# Designing a minibinder for homoserine dehydrogenase, one change at a time

The residue that stands out on this target is an aspartate: a negative charge on a helix, at the edge of a site that is otherwise largely greasy. The target is bacterial homoserine dehydrogenase, an enzyme in the pathway that makes threonine and methionine. The binder is an 85-residue minibinder that meets it with two helices. Every structure and every binding outcome here is a computed prediction, not a measurement.

Target sequence: MIIIDTALKKRQAEGKPVRVGMIGAGFMAQGIAIQMELYTQGMELVAIANRTLSKAIDVYQKAGHDHPTEVANLQELNRVIKDGGRAVTTDPFLICQAEGIDAVIEVTGAVDLGARIALESIENGKHIIMMNAETDGTIGPILKVRADKKGVVFTNADGDQPGVTLNLSVL

Starting design: DDDDDDEELEELMEEMERKFDEAEEEVDRQVERLEERAANGDISEEEYEKKLEGILIIASLYLIVINAPFMYRLLRILRRRRRRR

Predicted complex (target, then binder):
Amino acid sequence: MIIIDTALKKRQAEGKPVRVGMIGAGFMAQGIAIQMELYTQGMELVAIANRTLSKAIDVYQKAGHDHPTEVANLQELNRVIKDGGRAVTTDPFLICQAEGIDAVIEVTGAVDLGARIALESIENGKHIIMMNAETDGTIGPILKVRADKKGVVFTNADGDQPGVTLNLSVL
Amino acid sequence: DDDDDDEELEELMEEMERKFDEAEEEVDRQVERLEERAANGDISEEEYEKKLEGILIIASLYLIVINAPFMYRLLRILRRRRRRR
């Protein structure tokens, strides 16, 4: 996709990479972190939230960051991101709230938590991608309306199944 | 055996190509719809630019997200082929 590559290269050249926060540290999160941090221009994975903190640390280490910084509140998270660091936390709502995060990836598969993360991310003006077809089927129309009003994009990518289609909420 | 692994590899690469092509088609459709809204005056120039960037950011993340399981499957096939050599 030439238009996507051009936009990311522009962001990289300007020193303004897309800053991403991820919620979840399972198998899919490992692959995403590796791809983003080691093989993608114009994007940075600046924070990972997971209930088990050591799994978030392990994901970063697999993606080439041996010493991510543990943060416990929004002020600490904002500082780490501003300093160009990588953060881990057990509180996913810090990811949704942080000033320096442009987009959120939700990959826990938890339906109720996923819905809250999506709404909070949209409320804070962040783009969001989820891997949870059940949440999309339940409150997807509401998320799409709210995302459009905020000028952000919501989509669901149930990426462990062949044939998953990209469904953009902007339009 | 080697013939089964070669066939599985080819099928995997075709599946990846199909998913990437489908994603590109969806991005094109959404950009076209967004351009129509701007041309009709339904959204401002500023809203158009913001939404266009959002489409591109999310499409990039989507491609990364769908790629992870394919890379895992690819690596498993390649490891099996190496063990047989």
């Amino acid at each position: 996709m030439i238009i996507i590559d051009t936009a990311l290269k522009k962001r990289q050249a300007e020193g303004k990479p897309v800053r991403v926060g991820m919620i979840g540290a399972g198998f899919m999160a490992q692959g995403i972190a590796i791809q983003m941090e080691l093989y993608t221009q114009g994007m940075e994975l600046v924070a990972i939230a997971n209930r088990t903190l050591s799994k978030a640390i392990d994901v970063y280490q697999k993606a080439g960051h041996d010493h991510p910084t543990e943060v416990a509140n929004l002020q600490e998270l904002n500082r780490v991101i501003k300093d160009g660091g990588r953060a881990v936390t057990t509180d996913p709502f810090l990811i949704c709230q942080a000033e320096g995060i442009d987009a959120v990836i939700e990959v826990t598969g938890a339906v109720d938590l996923g819905a809250r993360i999506a709404l909070e991310s949209i409320e804070n003006g962040k783009h969001i991608i989820m891997m949870n077809a059940e949440t999309d089927g339940t409150i997807g129309p509401i998320l799409k309306v709210r995302a459009d009003k905020k000028g952000v994009v919501f989509t669901n990518a149930d990426g462990d199944q062949p044939g998953v289609t990209l469904n953009l909420s902007v339009l | 055996d080697d013939d089964d692994d070669d066939e599985e590899l080819e099928e995997l690469m075709e599946e990846m190509e199909r998913k990437f092509d489908e994603a590109e088609e969806e991005v094109d459709r959404q950009v076209e719809r967004l351009e129509e809204r701007a041309a009709n005056g339904d959204i401002s120039e500023e809203e158009y630019e913001k939404k266009l960037e959002g489409i591109l950011i999310i499409a990039s993340l989507y491609l990364i997200v769908i790629n992870a399981p394919f890379m895992y499957r690819l690596l498993r096939i390649l490891r099996r082929r190496r063990r047989r050599r």

That aspartate is the target's Asp148, and in the starting model the binder's Arg37 and Lys51 both form salt bridges with it. Nearby, the binder's Glu53 pairs with the target's Arg11. Between these charges, the binder's second helix lays Ile57, Ile58, Leu61 and Val65 over target residues such as Val20, Met43, Ile105 and Ile129. Its far end, from Ile64 to Tyr72, runs past the target's Phe27, Met28, Gly31, Ile32 and Gln35. Each design below is compared with the incumbent, the best design so far.

1. Is the I64V design worth synthesizing if my goal is tighter binding? Prediction: probably not; binding looks unchanged, so the incumbent stays. Ile64, on helix 2, rests against the target's Ile32, Gln35, Met36 and Thr40. Valine keeps Gln35 and Met36 but loses the other two, while the binder's Ser60 gains contact with Leu8. The shorter side chain probably reaches less far, at little overall cost.

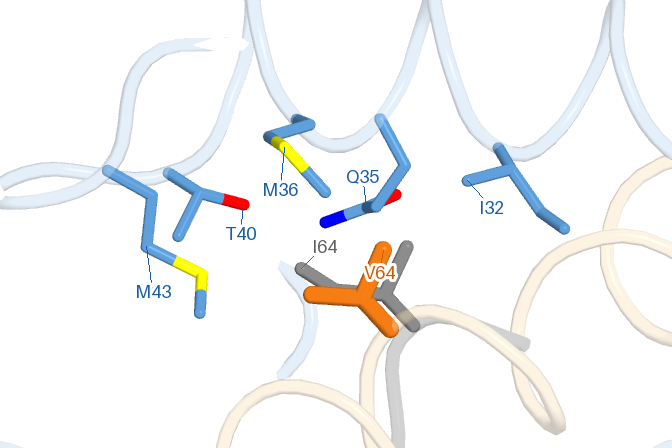
I64V in close-up, with the old side chain gray, the new one orange and the target's Ile32, Gln35, Met36, Thr40 and Met43 blue. Throughout, dashed lines are the polar contacts of just the one model drawn; the text follows the consensus of the predictions, so the two can differ.

2. Would you classify the Q30F design as affinity-enhancing, affinity-reducing or neutral toward the target? Prediction: neutral, and the incumbent stays. Gln30, on helix 1, only grazes the target's Leu168 and Leu171. Phenylalanine settles more firmly against Leu168, a natural match of greasy surfaces, but loses its touch on Leu171. The contacts alone don't explain why the firmer packing brings no predicted gain.

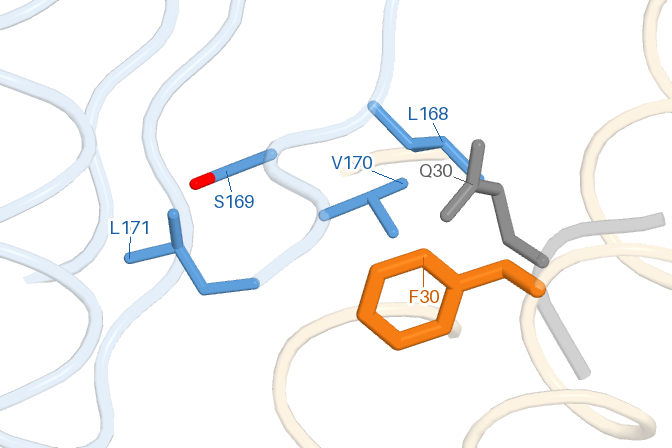
Q30F beside the target's Leu168, Ser169, Val170 and Leu171.

3. Is the E26Q design a stronger or weaker binder than the incumbent? Prediction: neither; it is about on par, and the incumbent stays. Glu26, on helix 1, lightly touches the target's Leu166, Asn167 and Leu168. Glutamine is nearly the same size but uncharged, and it sits more closely on Leu166. With no charged partner for Glu26 in the incumbent, losing the negative charge probably matters little.

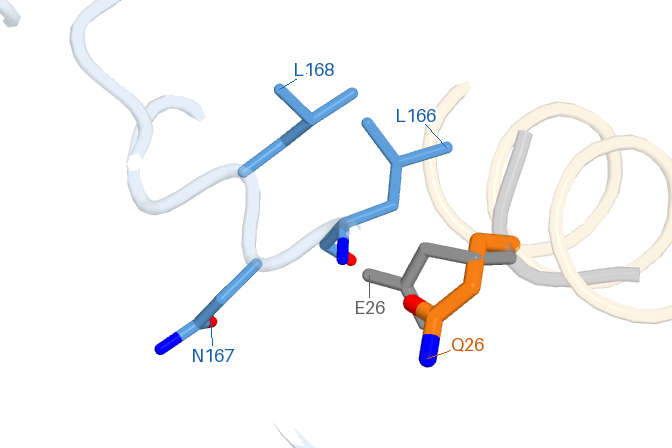
E26Q beside the target's Leu166, Asn167 and Leu168.

4. Does the I57S + V65S design weaken or strengthen the binder's association with the target? Prediction: it weakens it, so the incumbent stays. Both positions are on helix 2. Ile57 covers the target's Val18 and His127, and Val65 covers Ile129, Met131 and Ala157; both serines leave only faint contacts. Ile58, Ser60 and Tyr62 also lose contacts with Thr155, Met43 and Ile129 respectively. New hydrogen bonds from Glu26 and Lys51 to the target's backbone don't make up for this in the prediction. A likely reason is that small, polar serine fills a greasy surface poorly, though the pair can't show which change costs more.

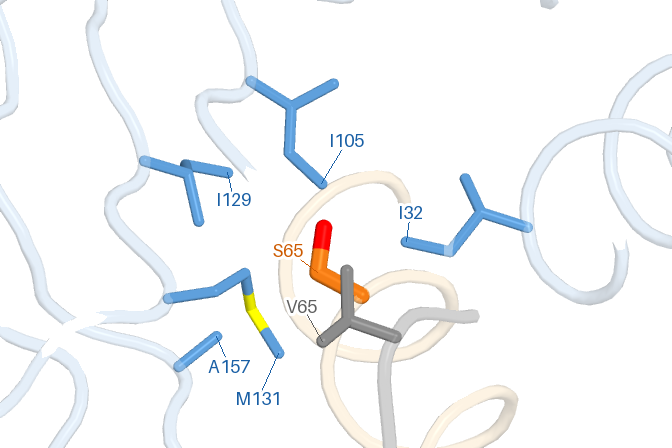
V65S, one of the two changes, beside the target's Ile32, Ile105, Ile129, Met131 and Ala157.

5. Might the R37M design be expected to bind the target more poorly? Prediction: no; binding should be similar, and the incumbent stays. Arg37, on helix 1, forms a salt bridge with the target's Asp148, and methionine, having no charge, gives that up without finding a lasting contact of its own. Elsewhere, Ala23 gains contact with Leu166, and Glu26's side chain hydrogen-bonds to the backbone of Leu168. Lys51 also pairs with Asp148 in the incumbent, which may be why losing one partner is tolerated.

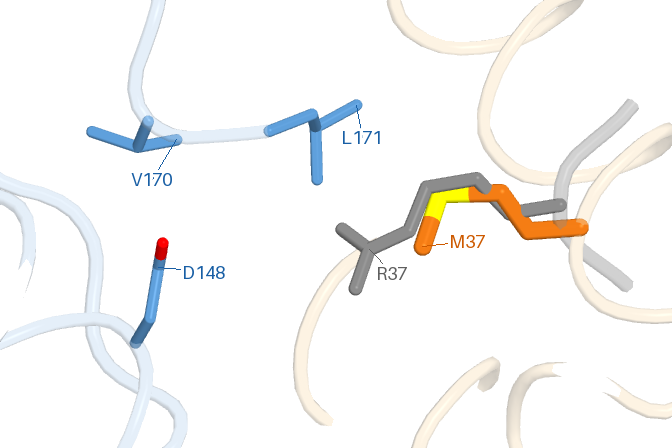
R37M beside the target's Asp148, Val170 and Leu171.

6. If I introduce L34F + N67S, does binding go down? Prediction: no, it holds steady, and the incumbent stays. Leu34, on helix 1, has no lasting contact with the target, while phenylalanine lies against Leu171. Asn67, on helix 2, hydrogen-bonds to the target's Gln35, and the shorter serine only grazes it. Val27 also picks up Leu166. A gain and a loss may be canceling out, but the two changes were not separated.

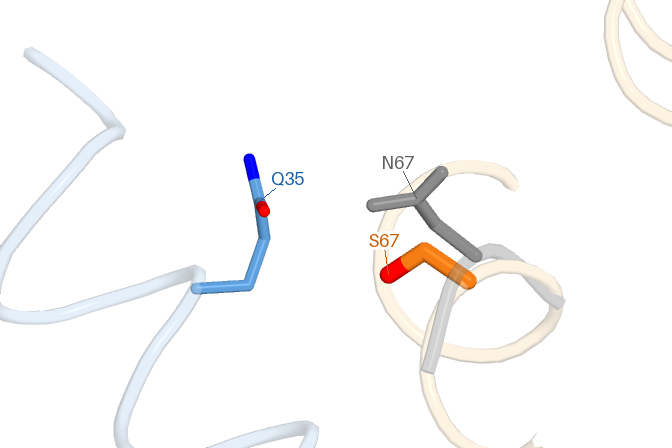
N67S, one of the two changes, beside the target's Gln35.

7. Is the K51Y design worth synthesizing if my goal is tighter binding? Prediction: probably not; binding looks unchanged, and the incumbent stays. Lys51, on helix 2, makes both a salt bridge with Asp148 and a hydrogen bond to its backbone. Tyrosine loses both and instead lies against the target's Gly151 and Leu171. Ala23 and Glu26 gain contacts with Leu166 and the backbone of Leu168. The new packing may offset the lost charge pairing, especially as Arg37 can still serve Asp148.

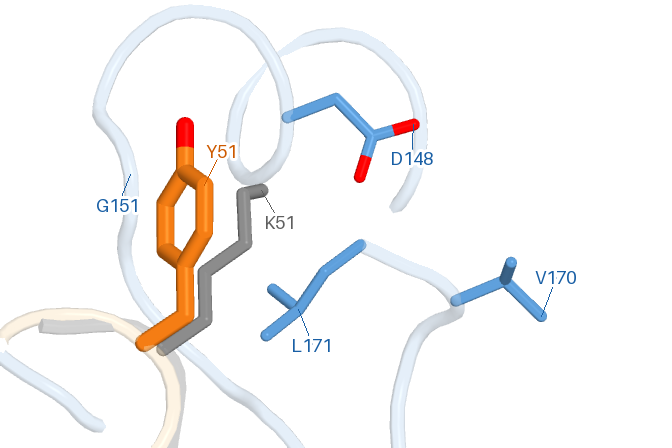
K51Y beside the target's Asp148, Gly151, Val170 and Leu171.

8. Would you classify the R33E + Y62Q design as affinity-enhancing, affinity-reducing or neutral? Prediction: neutral, and the incumbent stays. Arg33, on helix 1, rests on the target's Leu171, and glutamate leaves it. Tyr62, on helix 2, covers Ile129 and Ala157; glutamine keeps Ile129 but exchanges Ala157 for Thr155. The binder also shifts on the target, and Val65 loses Ile129. Because the whole binder moves, these contacts don't give a clean reason for the unchanged prediction.

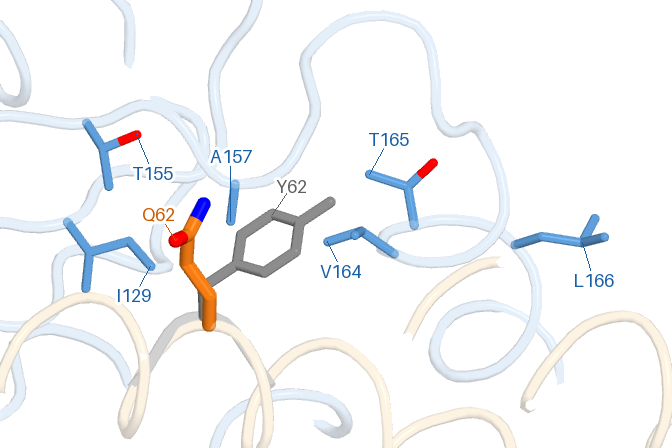
Y62Q, one of the two changes, beside the target's Ile129, Thr155, Ala157, Val164, Thr165 and Leu166.

9. Is the P69Q design a stronger or weaker binder than the incumbent? Prediction: stronger, and it becomes the new incumbent. Pro69, on helix 2, touches the target's Met28. Glutamine keeps that contact, adds Gly159 and hydrogen-bonds to Gly159's backbone. Side-chain hydrogen bonds also appear from Lys19 to the backbone of Val164 and from Glu26 to that of Leu168. The likely reason is that glutamine's longer, polar side chain can bond where proline's cannot.

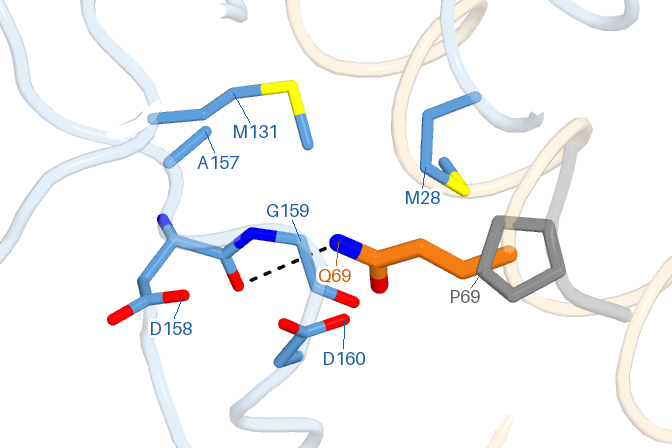
P69Q beside the target's Met28, Met131, Ala157, Asp158, Gly159 and Asp160.

10. Does the E53D + V65I design weaken or strengthen the association? Prediction: it strengthens it, and both changes are carried forward. On helix 2, aspartate at position 53 keeps the salt bridge with the target's Arg11. Val65 lies on Ile32, Met131 and Ala157, and isoleucine holds all three while adding Ile129. Ile64 gains Thr40, though Lys19 loses its hydrogen bond to Val164. The extra greasy contact from the larger isoleucine is a plausible contributor, but the changes came together and neither can claim the gain.

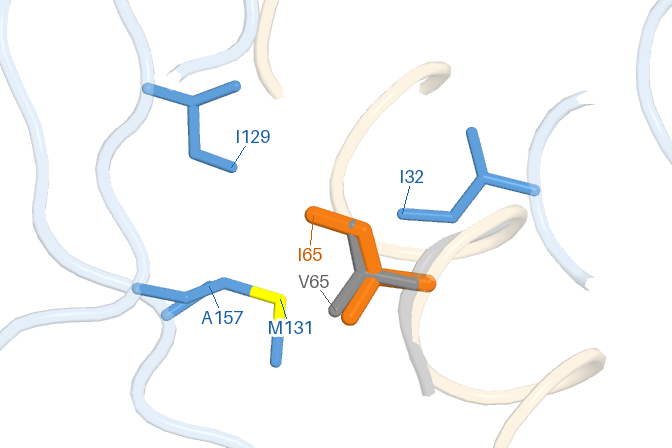
V65I, one of the two changes, beside the target's Ile32, Ile129, Met131 and Ala157.

11. Might the L63R design be expected to bind more poorly? Prediction: no; binding should be similar, and the incumbent stays. Leu63, on helix 2, lightly touches the target's Met1 and Ile4. Arginine lies more firmly on Ile4 and forms a salt bridge with Asp5. Ser60 gains Leu8, while Val27 loses Met1. The new charge pair suits an acidic neighbor, yet the contacts don't show why it adds nothing to predicted binding.

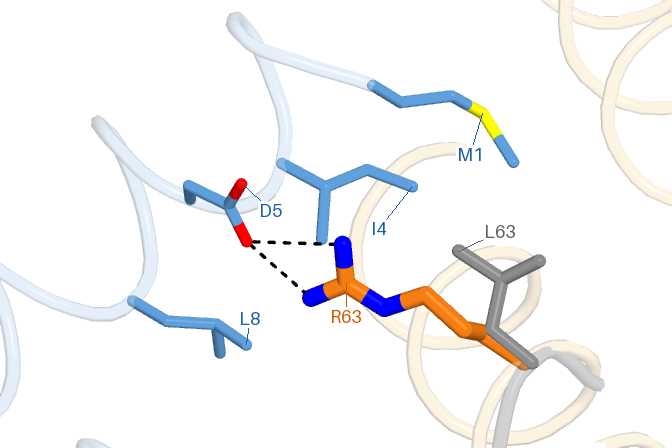
L63R beside the target's Met1, Ile4, Asp5 and Leu8.

12. If I introduce I64V + M71V, does binding go down? Prediction: no, it holds steady, and the incumbent stays. At position 64, valine keeps the target's Ile32, Gln35 and Met36 and loses only Thr40. Met71, also on helix 2, has no lasting target contact before or after. Ser60 and Leu63 gain Leu8 and Ile4. As with I64V alone, trimming this greasy side chain is probably a small enough loss to be absorbed.

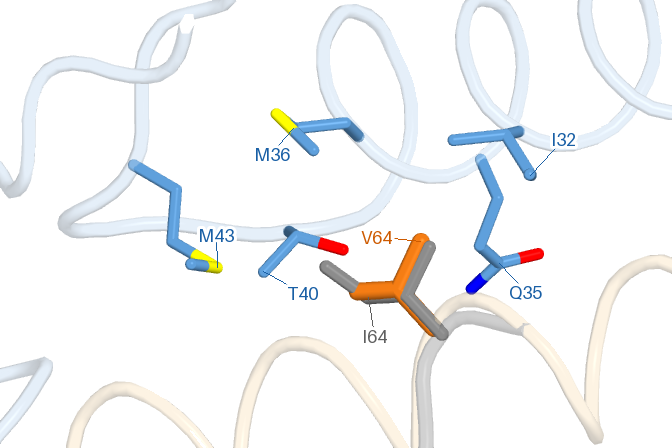
I64V, made here together with M71V, beside the target's Ile32, Gln35, Met36, Thr40 and Met43.

13. Is the A68W + Y72M design worth synthesizing if my goal is tighter binding? Prediction: probably not; binding looks unchanged, and the incumbent stays. Ala68, on helix 2, sits on the target's Gly31 and Ile32; tryptophan keeps Gly31 and gains Met28 but loses Ile32. Methionine at position 72 stays on Phe27, as tyrosine did. Lys19 and Gln30 gain contacts, while Ala59 loses Ile4 and Ile64 loses Met36 and Thr40. Tryptophan's bulk may disturb its neighbors as much as it helps, but the pair leaves that open.

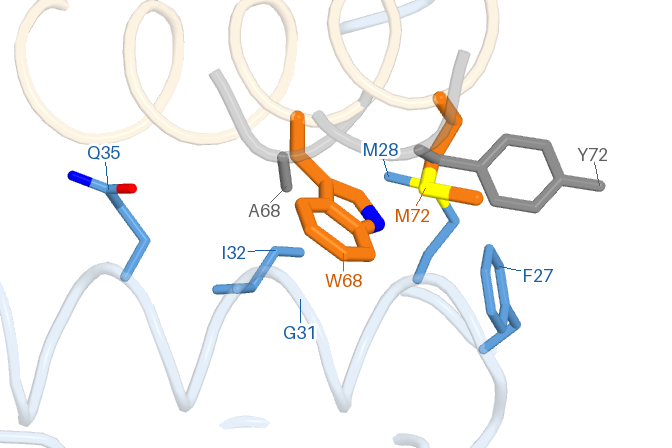
A68W and Y72M beside the target's Phe27, Met28, Gly31, Ile32 and Gln35.

14. Would you classify the A68V design as affinity-enhancing, affinity-reducing or neutral? Prediction: affinity-enhancing, and it becomes the new incumbent. Valine keeps alanine's contacts with the target's Gly31 and Ile32 and adds Met28. Tyr72 now touches Met28 too, and its side chain hydrogen-bonds to the backbones of Phe27 and Gly31. Ile64 loses Thr40. A modest increase in greasy bulk probably fits this spot.

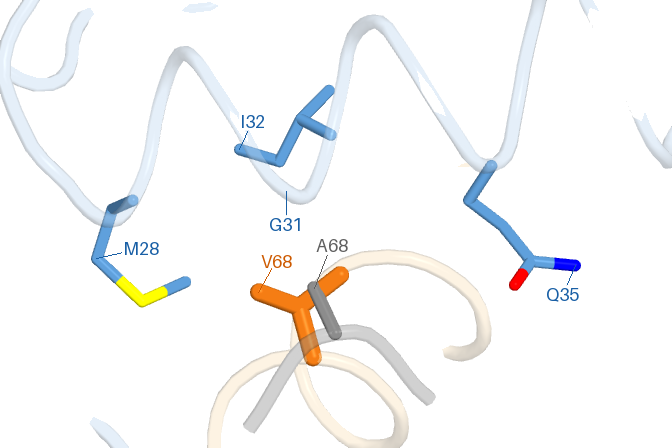
A68V beside the target's Met28, Gly31, Ile32 and Gln35.

15. Is the E15M design a stronger or weaker binder than the incumbent? Prediction: neither; it is about on par, and the incumbent stays. Position 15, on helix 1, has no lasting contact with the target as glutamate or as methionine. That is probably why swapping a charged side chain for a greasy one hardly registers.

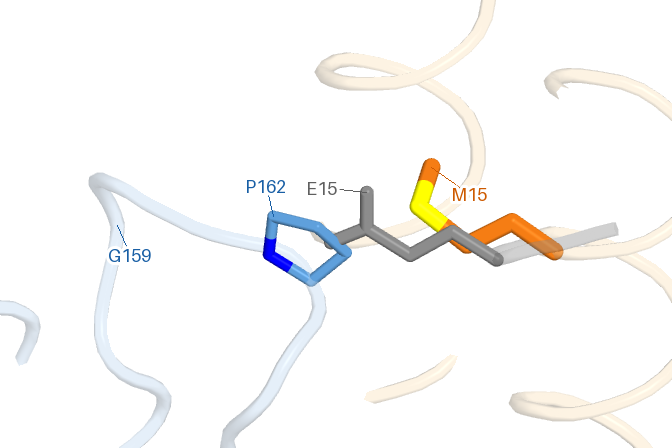
E15M, with the target's Gly159 and Pro162 as the nearest residues drawn.

16. Does the E47H design weaken or strengthen the association? Prediction: it does neither, and the incumbent stays. Glu47, on helix 2, has no lasting target contact, whereas histidine rests on Lys150 and Gly151. Lys50 gains contacts with His127 and Val152 and a hydrogen bond to the backbone of Gly125. Against that, Ile57 loses His127 and Ile65 loses Ala157. New contacts at the rim may be paid for by losses in the greasy center.

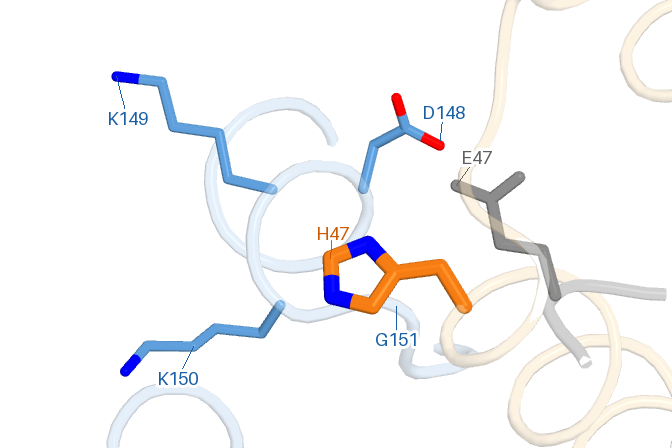
E47H beside the target's Asp148, Lys149, Lys150 and Gly151.

17. Might the E15L + L61R design be expected to bind more poorly? Prediction: yes, far more poorly, and the incumbent stays. Leu61, on helix 2, nestles among the target's Val20, Met43, Ile105 and Ile129. With both changes made, the model no longer places the binder reliably, so no new contacts can be described. A charged arginine among greasy residues is the likelier culprit, since position 15 tolerated methionine, but the leucine there was never tested alone.

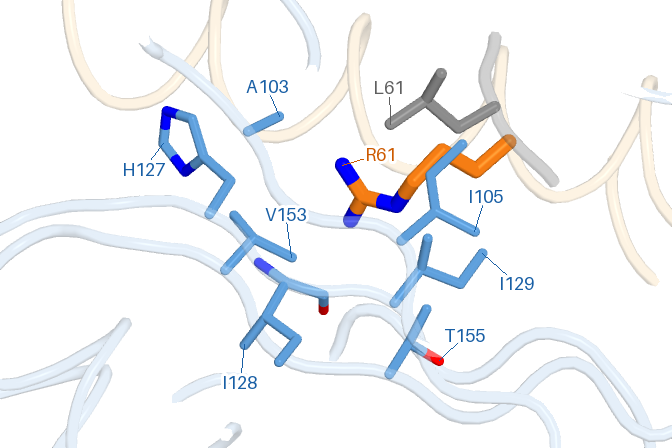
L61R, one of the two changes, laid onto the earlier design's pose beside the target's Ala103, Ile105, His127, Ile128, Ile129, Val153 and Thr155.

The best design overall therefore carries P69Q, E53D, V65I and A68V, and is predicted to bind far better than the starting design.

Final design: DDDDDDEELEELMEEMERKFDEAEEEVDRQVERLEERAANGDISEEEYEKKLDGILIIASLYLIIINVQFMYRLLRILRRRRRRR

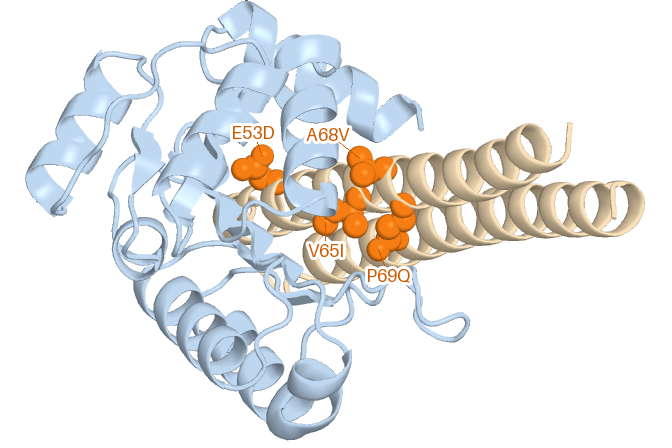
The whole final complex, with the target pale blue, the binder pale orange and the side chains that differ from the start shown as orange spheres.

What does this target want from a binder? The predictions favor a greasy central strip on helix 2. Leu61 belongs among Val20, Met43, Ile105 and Ile129, and the predictions warn against arginine there, with the caveat that E15L came along. Positions 57 and 65 appear to want greasy side chains: serine at both was predicted to hurt, and isoleucine at 65 was part of a predicted gain. Position 64 is more forgiving, accepting valine in both designs that tried it.

Toward the end of that helix, size and polarity matter. At position 68, beside Met28, Gly31 and Ile32, valine is predicted to beat alanine, while tryptophan, tried only alongside Y72M, brought no gain. At position 69, the predictions favor glutamine over proline. Its hydrogen bond to Gly159 is not among the final model's contacts, though it still touches that residue and Met28.

For charge, keep an acid at position 53 facing Arg11; aspartate and glutamate both make that pair. A basic residue facing Asp148 is sensible, but Arg37 and Lys51 were each replaceable singly in the predictions, and losing both was never tried. Around the rim, at positions such as 26, 30, 47 and 63, new contacts alone brought no predicted improvement. The predictions favor protecting the greasy center first, then making modest adjustments at its edges.